# Side-chain changes in a minibinder against SpoVG

The binding site on the putative septation protein SpoVG from Acholeplasmataceae posed a problem of mixed chemistry. Its strands exposed aliphatic and aromatic side chains among charged ones, with loops and a helix alongside. A binder had to cover the nonpolar surface while leaving nearby polar groups either paired or in contact with water.

Target sequence: MKVTDVKIRKINGESRLRGVASIAFDDCFVVNDIRIIEGEKGIFIAMPSRKTTKGTFRDIAHPVNTETRQVIEESILTKYQDVLNNPVEDKPEQEN

The starting design was a three-helix minibinder of 63 residues: SRLDEANIIARAARQYLKFYVKDRKKSRRYERLLEKFEKLAENGIEDEAEARYVERLFDEITQ

Folding the sequences together gives this model.
Amino acid sequence: MKVTDVKIRKINGESRLRGVASIAFDDCFVVNDIRIIEGEKGIFIAMPSRKTTKGTFRDIAHPVNTETRQVIEESILTKYQDVLNNPVEDKPEQEN
Amino acid sequence: SRLDEANIIARAARQYLKFYVKDRKKSRRYERLLEKFEKLAENGIEDEAEARYVERLFDEITQ
């Protein structure tokens, strides 16, 4: 399973929320609403979640092994660095 | 809002730490951090003092 596209909408402001990402796998499956969060030592991602009726959060799309998590993280980090190095706005295309 | 962002931060930290704790059985610091973030994400962040605590705790995660 390969990440075949990454799109990032950068969020400007003073918050730790730095962007929203969409990734495509094998040109056939998309996960939207991945949040990019700045921490003290680097960038973290939050996979999309929803709040349950019990008040807890449940991931609705997520990796289940370390290899896959690393592929997702590295792909997003690489694109995020590219977006930072190219100051022209880099908005996600319509992906549906 | 600061509360919405704190909730996103707590979820991100929990997701990250679950993989590191699972993959690195000897990391006691990560285990303690995971326990804290699990409670924060489970309860939800409901006031500004908690949001500031979440942000400080998040900065304790090291690569």
């Amino acid at each position: 399973m390969k990440v075949t596209d990454v799109k990032i909408r950068k969020i400007n402001g003073e918050s730790r929320l730095r962007g929203v990402a969409s990734i495509a796998f094998d040109d056939c499956f998309v996960v939207n609403d991945i949040r990019i969060i700045e921490g003290e030592k680097g960038i973290f991602i939050a996979m999309p979640s929803r709040k349950t009726t019990k008040g807890t959060f449940r991931d609705i799309a997520h990796p289940v092994n370390t290899e896959t998590r690393q592929v997702i993280e590295e792909s997003i980090l690489t694109k995020y660095q590219d977006v930072l190095n190219n100051p022209v706005e880099d908005k996600p295309e319509q992906e549906n | 809002s600061r509360l919405d962002e704190a909730n996103i931060i707590a979820r991100a930290a929990r997701q990250y730490l679950k993989f590191y704790v699972k993959d690195r059985k000897k990391s006691r610091r990560y285990e303690r951090l995971l326990e804290k973030f699990e409670k924060l994400a489970e309860n939800g962040i409901e006031d500004e003092a908690e949001a500031r605590y979440v942000e400080r705790l998040f900065d304790e995660i090291t690569q």

All structures and shifts in binding were computed, and none was checked by experiment. Each variant was made from, and compared with, the best design so far, called the incumbent.

## Helix 1 and its surroundings

The first variant, Arg11→Leu, replaced an arginine that hydrogen-bonded to target Ser49 and lay against target Phe57. The change was predicted to be tolerated, with no gain, and was not kept. Leucine touched target Phe57, Arg58 and Asp59, and binder Asp4 gained a salt bridge to target Lys51, perhaps offsetting the lost hydrogen bond.

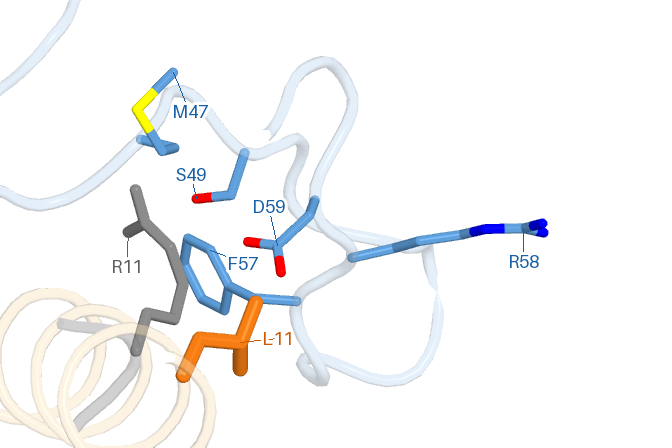
Arg11→Leu beside target Ser49, Phe57, Arg58 and Asp59, with the old side chain gray, the new one orange and target residues blue. The close-ups each come from a single predicted structure, whose polar contacts are dashed; the description keeps to bonds found in a majority of the models.

Arg11→Phe put an aromatic ring in the same place, beside target Ser49 and Phe57. Computed binding went down. The complex could not be modelled reliably, so a poor fit of the rigid ring was only a possible explanation.

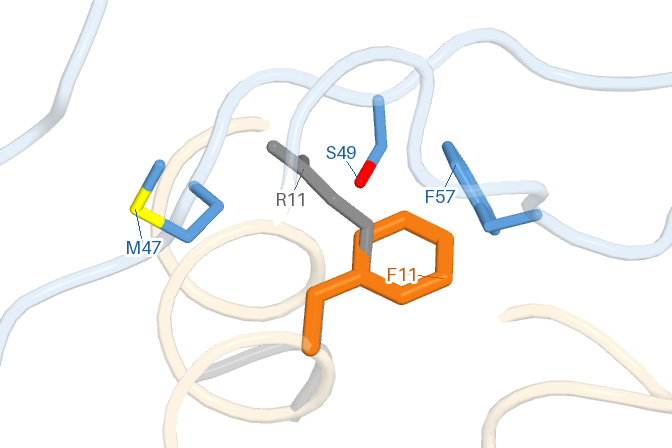
Arg11→Phe laid onto the incumbent's pose, near target Met47, Ser49 and Phe57.

Phe19→Ile removed a ring that rested on target Pro63 through Thr66 and on Arg69, where a loop enters a helix. This variant outperformed the starting design in silico and became the incumbent. Isoleucine kept these contacts except Val64, while binder Ala12, Tyr16 and Tyr20 reached target Phe44, Arg69 and Thr66, respectively. The smaller side chain may have let helix 1 settle more closely.

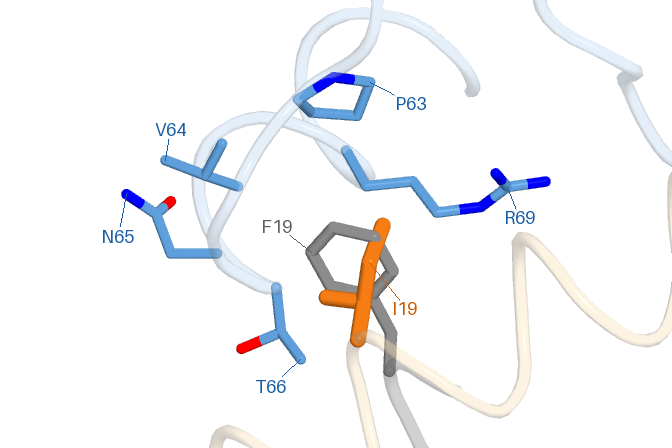
Phe19→Ile against target Pro63, Val64, Asn65, Thr66 and Arg69.

In Arg14→Leu + Gln15→Thr + Glu55→Met, the outgoing glutamine had hydrogen-bonded to target Asp59 and the Met47 backbone. The arginine had only grazed target Phe57, and the glutamate target Arg16. The modelled interaction got stronger, and all three changes were carried forward. Thr15 kept the bond to target Asp59 and touched target His62, Met55 lay against target Arg16, and Leu14 made no lasting contact. The new packing may have helped, but no single change could be credited.

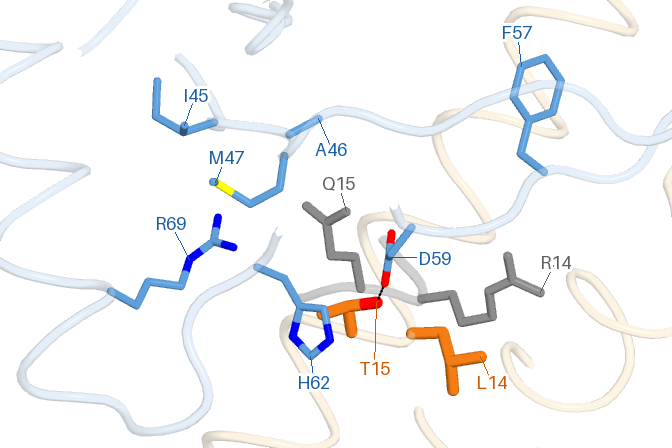
Gln15→Thr and Arg14→Leu with target Met47, Phe57, Asp59 and His62.

## The region around target Phe44

Asp59→Asn + Thr62→Lys + Gln63→Asn altered the binder's C-terminal end. Binder Asp59 had formed a salt bridge with target Arg16, Thr62 had covered target Gly39 and Phe44, and both had hydrogen-bonded to the target Glu40 backbone. Gln63 had merely brushed target Glu40 and Lys41. The variant was predicted to bind much more weakly. Asn59 offered Arg16 only a hydrogen bond, Lys62 lay against target Lys41, and Asn63 remained marginal. Lost backbone bonds and a more positive charge near basic target residues were plausible, though inseparable, causes.

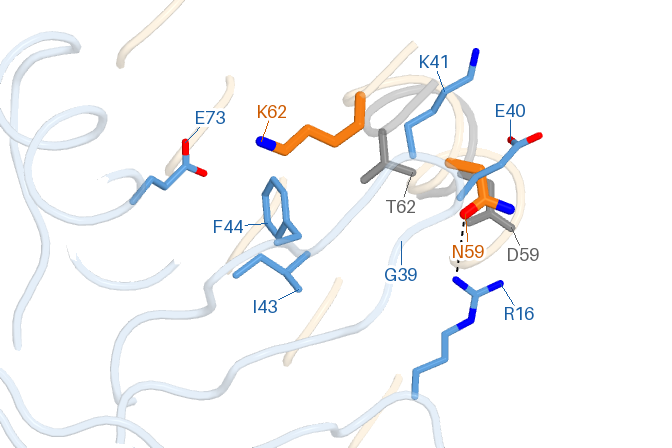
Thr62→Lys and Asp59→Asn with target Arg16, Gly39, Glu40, Lys41 and Phe44.

Ile8→Leu + Tyr16→His + Glu42→Gly replaced an isoleucine on target Arg35 and Phe57, a tyrosine on target Phe44 and Arg69, and a glutamate at the fringe of target Lys54 and Thr56. Computed binding fell sharply. Leu8 lost Phe57 and Gly42 made no stable contact, although His16 kept both partners and hydrogen-bonded to Arg69. Reduced nonpolar coverage or a glycine loosening helix 2 could have contributed.

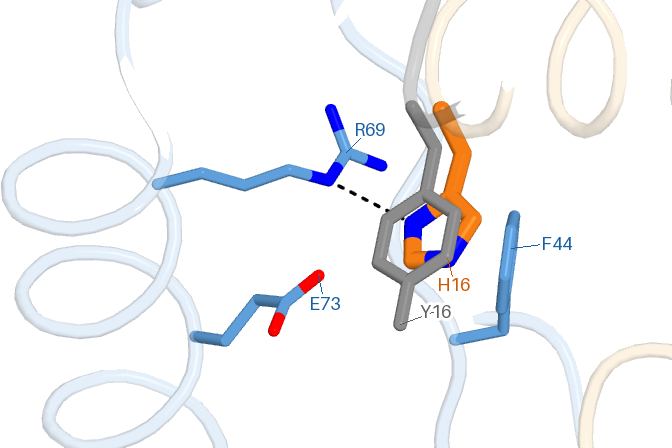
Tyr16→His beside target Phe44, Arg69 and Glu73.

Ile61→Leu moved the branch point of a side chain that scarcely reached target Phe44. The change was predicted to be advantageous and joined the incumbent. Leucine was just as peripheral. Binder Gln63 gained contact with target Glu40, while binder Asp59 lost its bond to that residue's backbone. These shifts did not explain the gain.

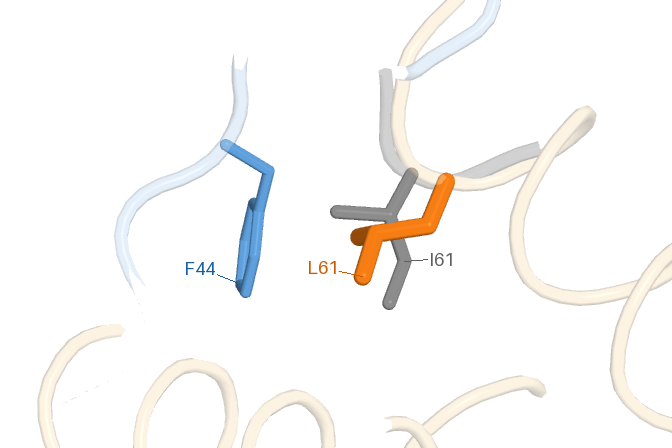
Ile61→Leu near target Phe44.

## The contact face of helix 1

Ile19→Tyr introduced a phenol where isoleucine touched target Val64, Asn65, Thr66 and Arg69. The modelled interaction got weaker. Tyrosine contacted only target His62 and Val64, giving up the target helix. Together with the phenylalanine result, this suggested that the site accommodated aromatic rings poorly.

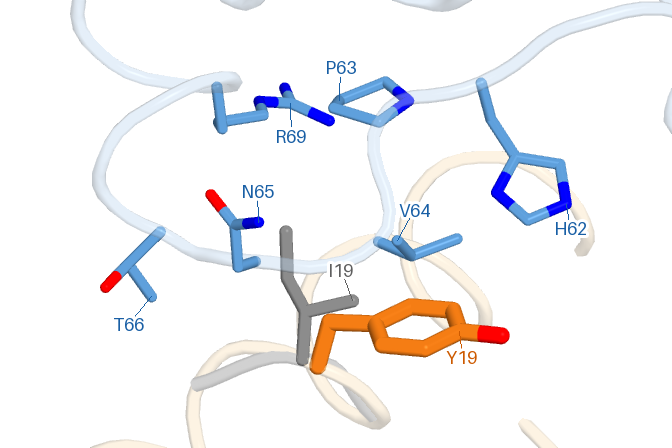
Ile19→Tyr with target His62 through Thr66 and Arg69.

Arg11→Lys conserved the charge of a residue that now lay on target Phe57 and Asp59 and hydrogen-bonded to the Phe57 backbone. Computed binding was essentially unchanged, and arginine stayed. Lysine retained only the packing on Phe57, so, as with leucine, a hydrogen bond here appeared dispensable.

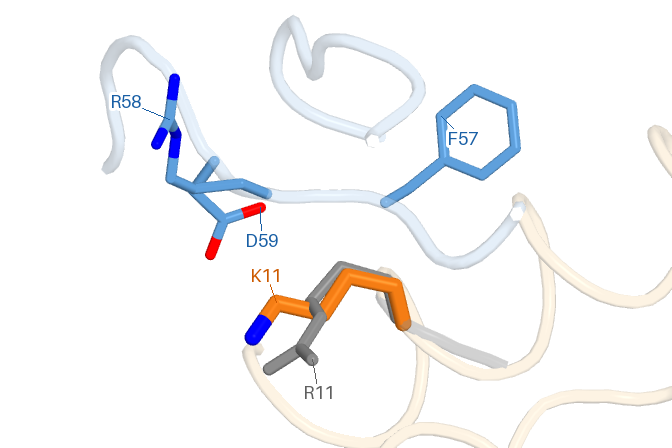
Arg11→Lys beside target Phe57, Arg58 and Asp59.

Ile19→Leu exchanged one isomer for another against target Val64, Asn65, Thr66 and Arg69. The variant performed about as well as the incumbent in silico and did not replace it. Leucine kept the same partners, suggesting that aliphatic character mattered more than branching.

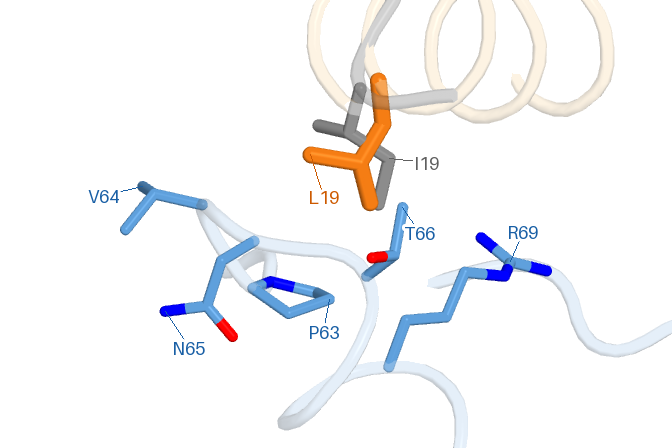
Ile19→Leu against target Val64, Asn65, Thr66 and Arg69.

Glu5→Asp shortened a side chain that lay along target Ser15 and Arg16 and hydrogen-bonded to the Arg16 backbone. This was predicted to be damaging. Aspartate made only glancing contact with Ser15. Because the charge was conserved, shorter reach was the likely cause.

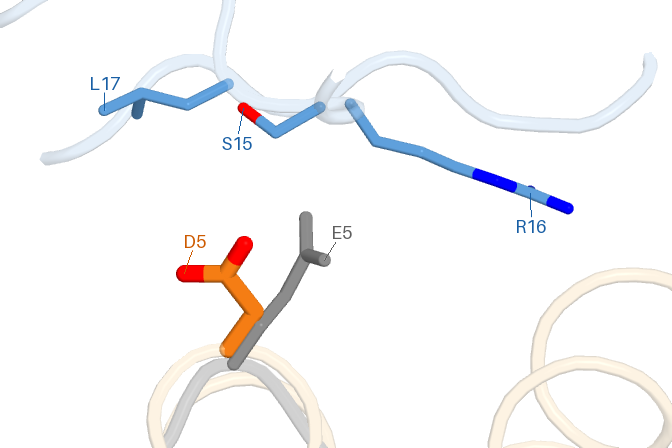
Glu5→Asp at the target loop of Ser15, Arg16 and Leu17.

## Helices 2 and 3

Glu42→Asp shortened a helix 2 residue that hardly met target Thr56. The modelled interaction held steady, and the incumbent was retained. Aspartate only skimmed target Lys54 and Thr56, consistent with a position outside the main interface.

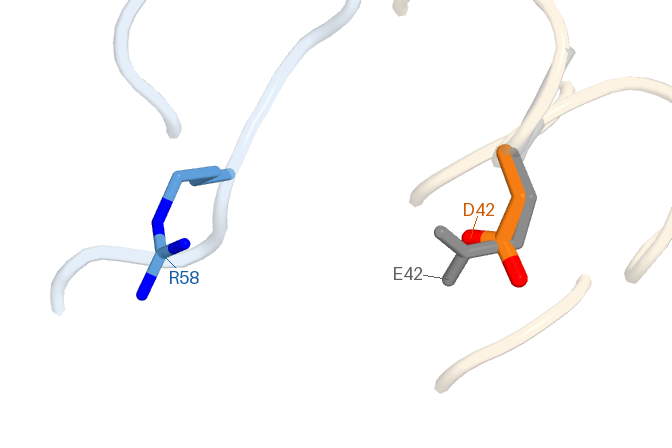
Glu42→Asp shown with target Arg58.

Met55→Gln put an amide in place of the thioether resting on target Arg16. The variant underperformed in silico. Glutamine kept that contact and even added a hydrogen bond, but binder Glu5 lost its packing on Arg16. Methionine may have better suited the arginine's hydrocarbon stem, since an exposed hydrogen bond must compete with water.

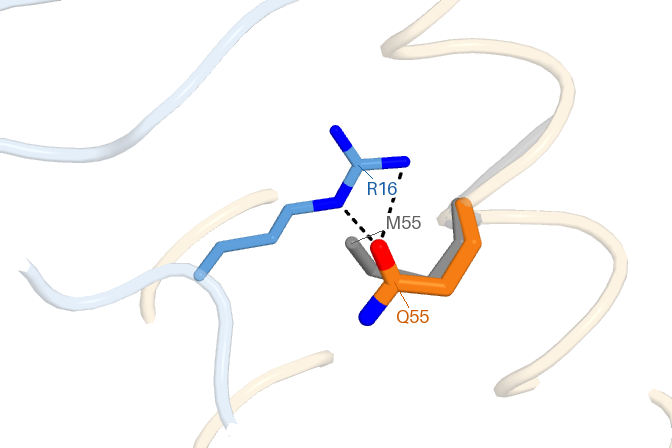
Met55→Gln beside target Arg16.

Phe58→Ser removed a ring that spanned target Ile37, Gly39 and Phe44. A large drop in computed binding followed. Serine left that patch and only brushed target Arg16. The ring had probably supplied important nonpolar burial, using the space above the target glycine.

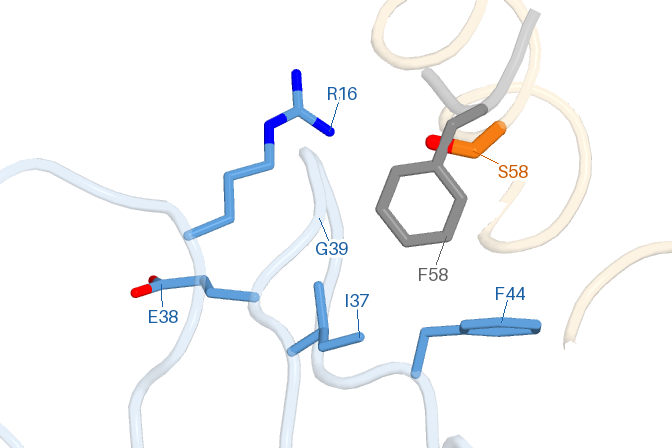
Phe58→Ser with target Arg16, Ile37, Gly39 and Phe44.

## The target's strands and their charged rim

Asp4→Phe + Tyr16→Glu + Gly44→Ala changed the salt-bridge partner of target Lys51, the ring on target Phe44 and Arg69, and a loop glycine in faint contact with target Thr56. The combination was predicted to be severely damaging. No dependable bound structure emerged, so loss of the ion pair or of aromatic packing remained a conjectural cause.

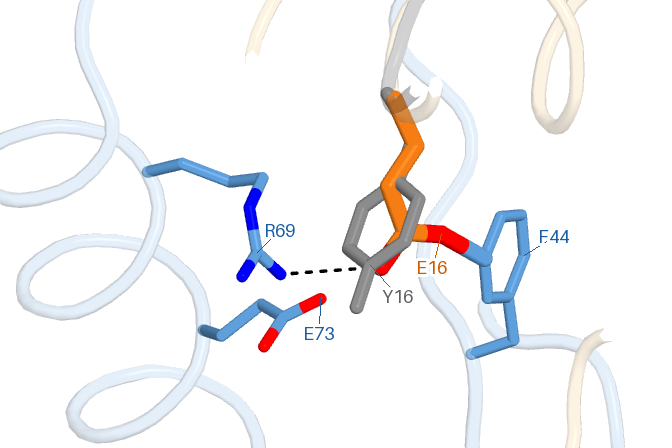
Tyr16→Glu shown with target Phe44, Arg69 and Glu73.

Glu5→Asp + Ile8→Met + Ala12→Val altered residues that touched, respectively, target Ser15 and Arg16, Arg35 and Phe57, and Ala46. The modelled interaction became far weaker. Asp5 did bond to the target loop this time, Met8 moved to target Leu17 and Ile37, and Val12 added Ile37. However, binder Asp4 lost its salt bridge, and Asn7 and Arg11 lost interactions with target Phe57. Helix 1 may have been displaced, though the responsible change was not isolated.

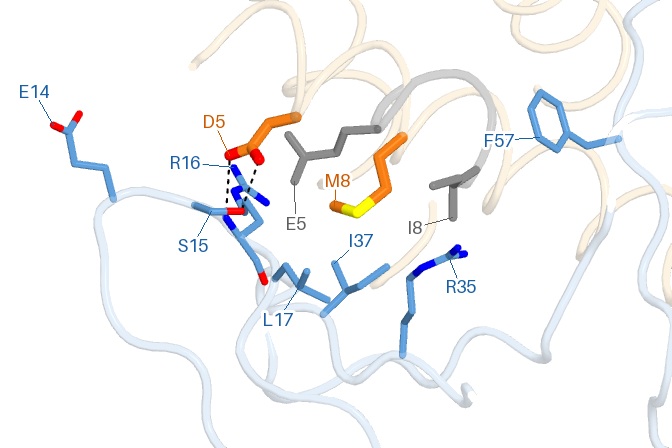
Glu5→Asp and Ile8→Met with target Ser15, Arg16, Leu17, Arg35, Ile37 and Phe57.

Thr15→Tyr enlarged a residue that hydrogen-bonded to target Asp59 and touched target His62. The variant underperformed by a wide margin in silico. Tyrosine touched both but lost the bond, and binder Arg11 lost contact with target Asp59. The ring probably held its hydroxyl too far out and crowded the site.

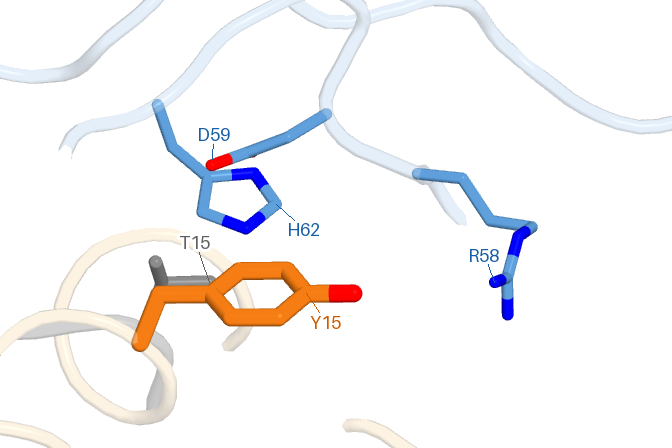
Thr15→Tyr beside target Arg58, Asp59 and His62.

Gln63→Asp added a charge to the terminal residue, which leaned on target Glu40. It was predicted to be neutral and was not adopted. Aspartate formed a salt bridge with target Lys41 but stayed against Glu40, whose like charge may have cancelled the benefit.

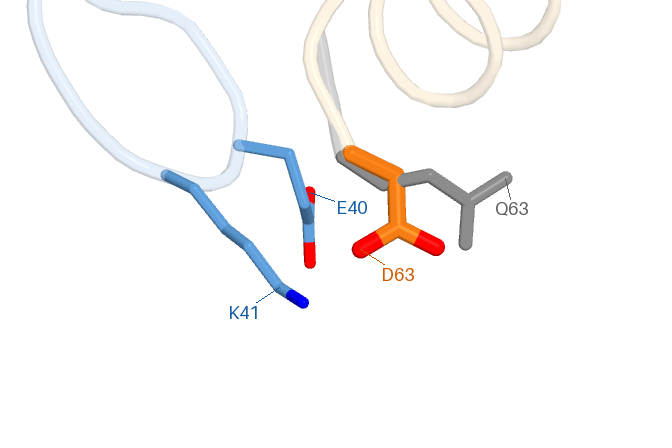
Gln63→Asp with target Glu40 and Lys41.

## The interface as a whole

The best design carried Arg14→Leu + Gln15→Thr + Phe19→Ile + Glu55→Met + Ile61→Leu. It was predicted to bind far more tightly than the starting design, and its interface was modelled with confidence.

Final sequence: SRLDEANIIARAALTYLKIYVKDRKKSRRYERLLEKFEKLAENGIEDEAEARYVMRLFDELTQ

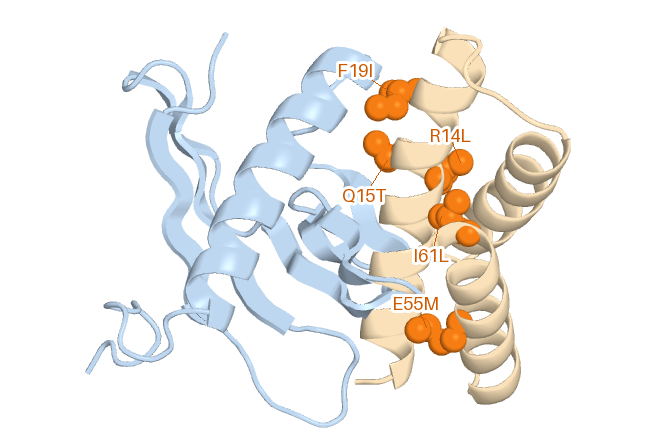
The final complex, with the target pale blue, the binder pale orange and side chains that differ from the start as orange spheres.

The predictions favored an interface carried by binder helices 1 and 3. Single changes supported a large nonpolar residue such as phenylalanine at position 58, isoleucine or leucine at 19, methionine over glutamine at 55 and, for unclear reasons, leucine at 61. Polar contacts appeared to depend on length, with glutamate at 5 reaching the target Arg16 backbone and compact threonine at 15 bonding to target Asp59. Combined changes gave less direct support for keeping binder Asp4 and Asp59 opposite basic residues, and Ile8, Ala12, Tyr16 and Thr62 against the target's strands.

Binder position 11 accepted leucine or lysine, and positions 42 and 63 accepted aspartate. The predictions disfavored aromatic rings at 11, 15 and 19, a shortened acid at 5 and a small polar residue at 58. An added hydrogen bond or salt bridge at the rim did not by itself raise computed binding.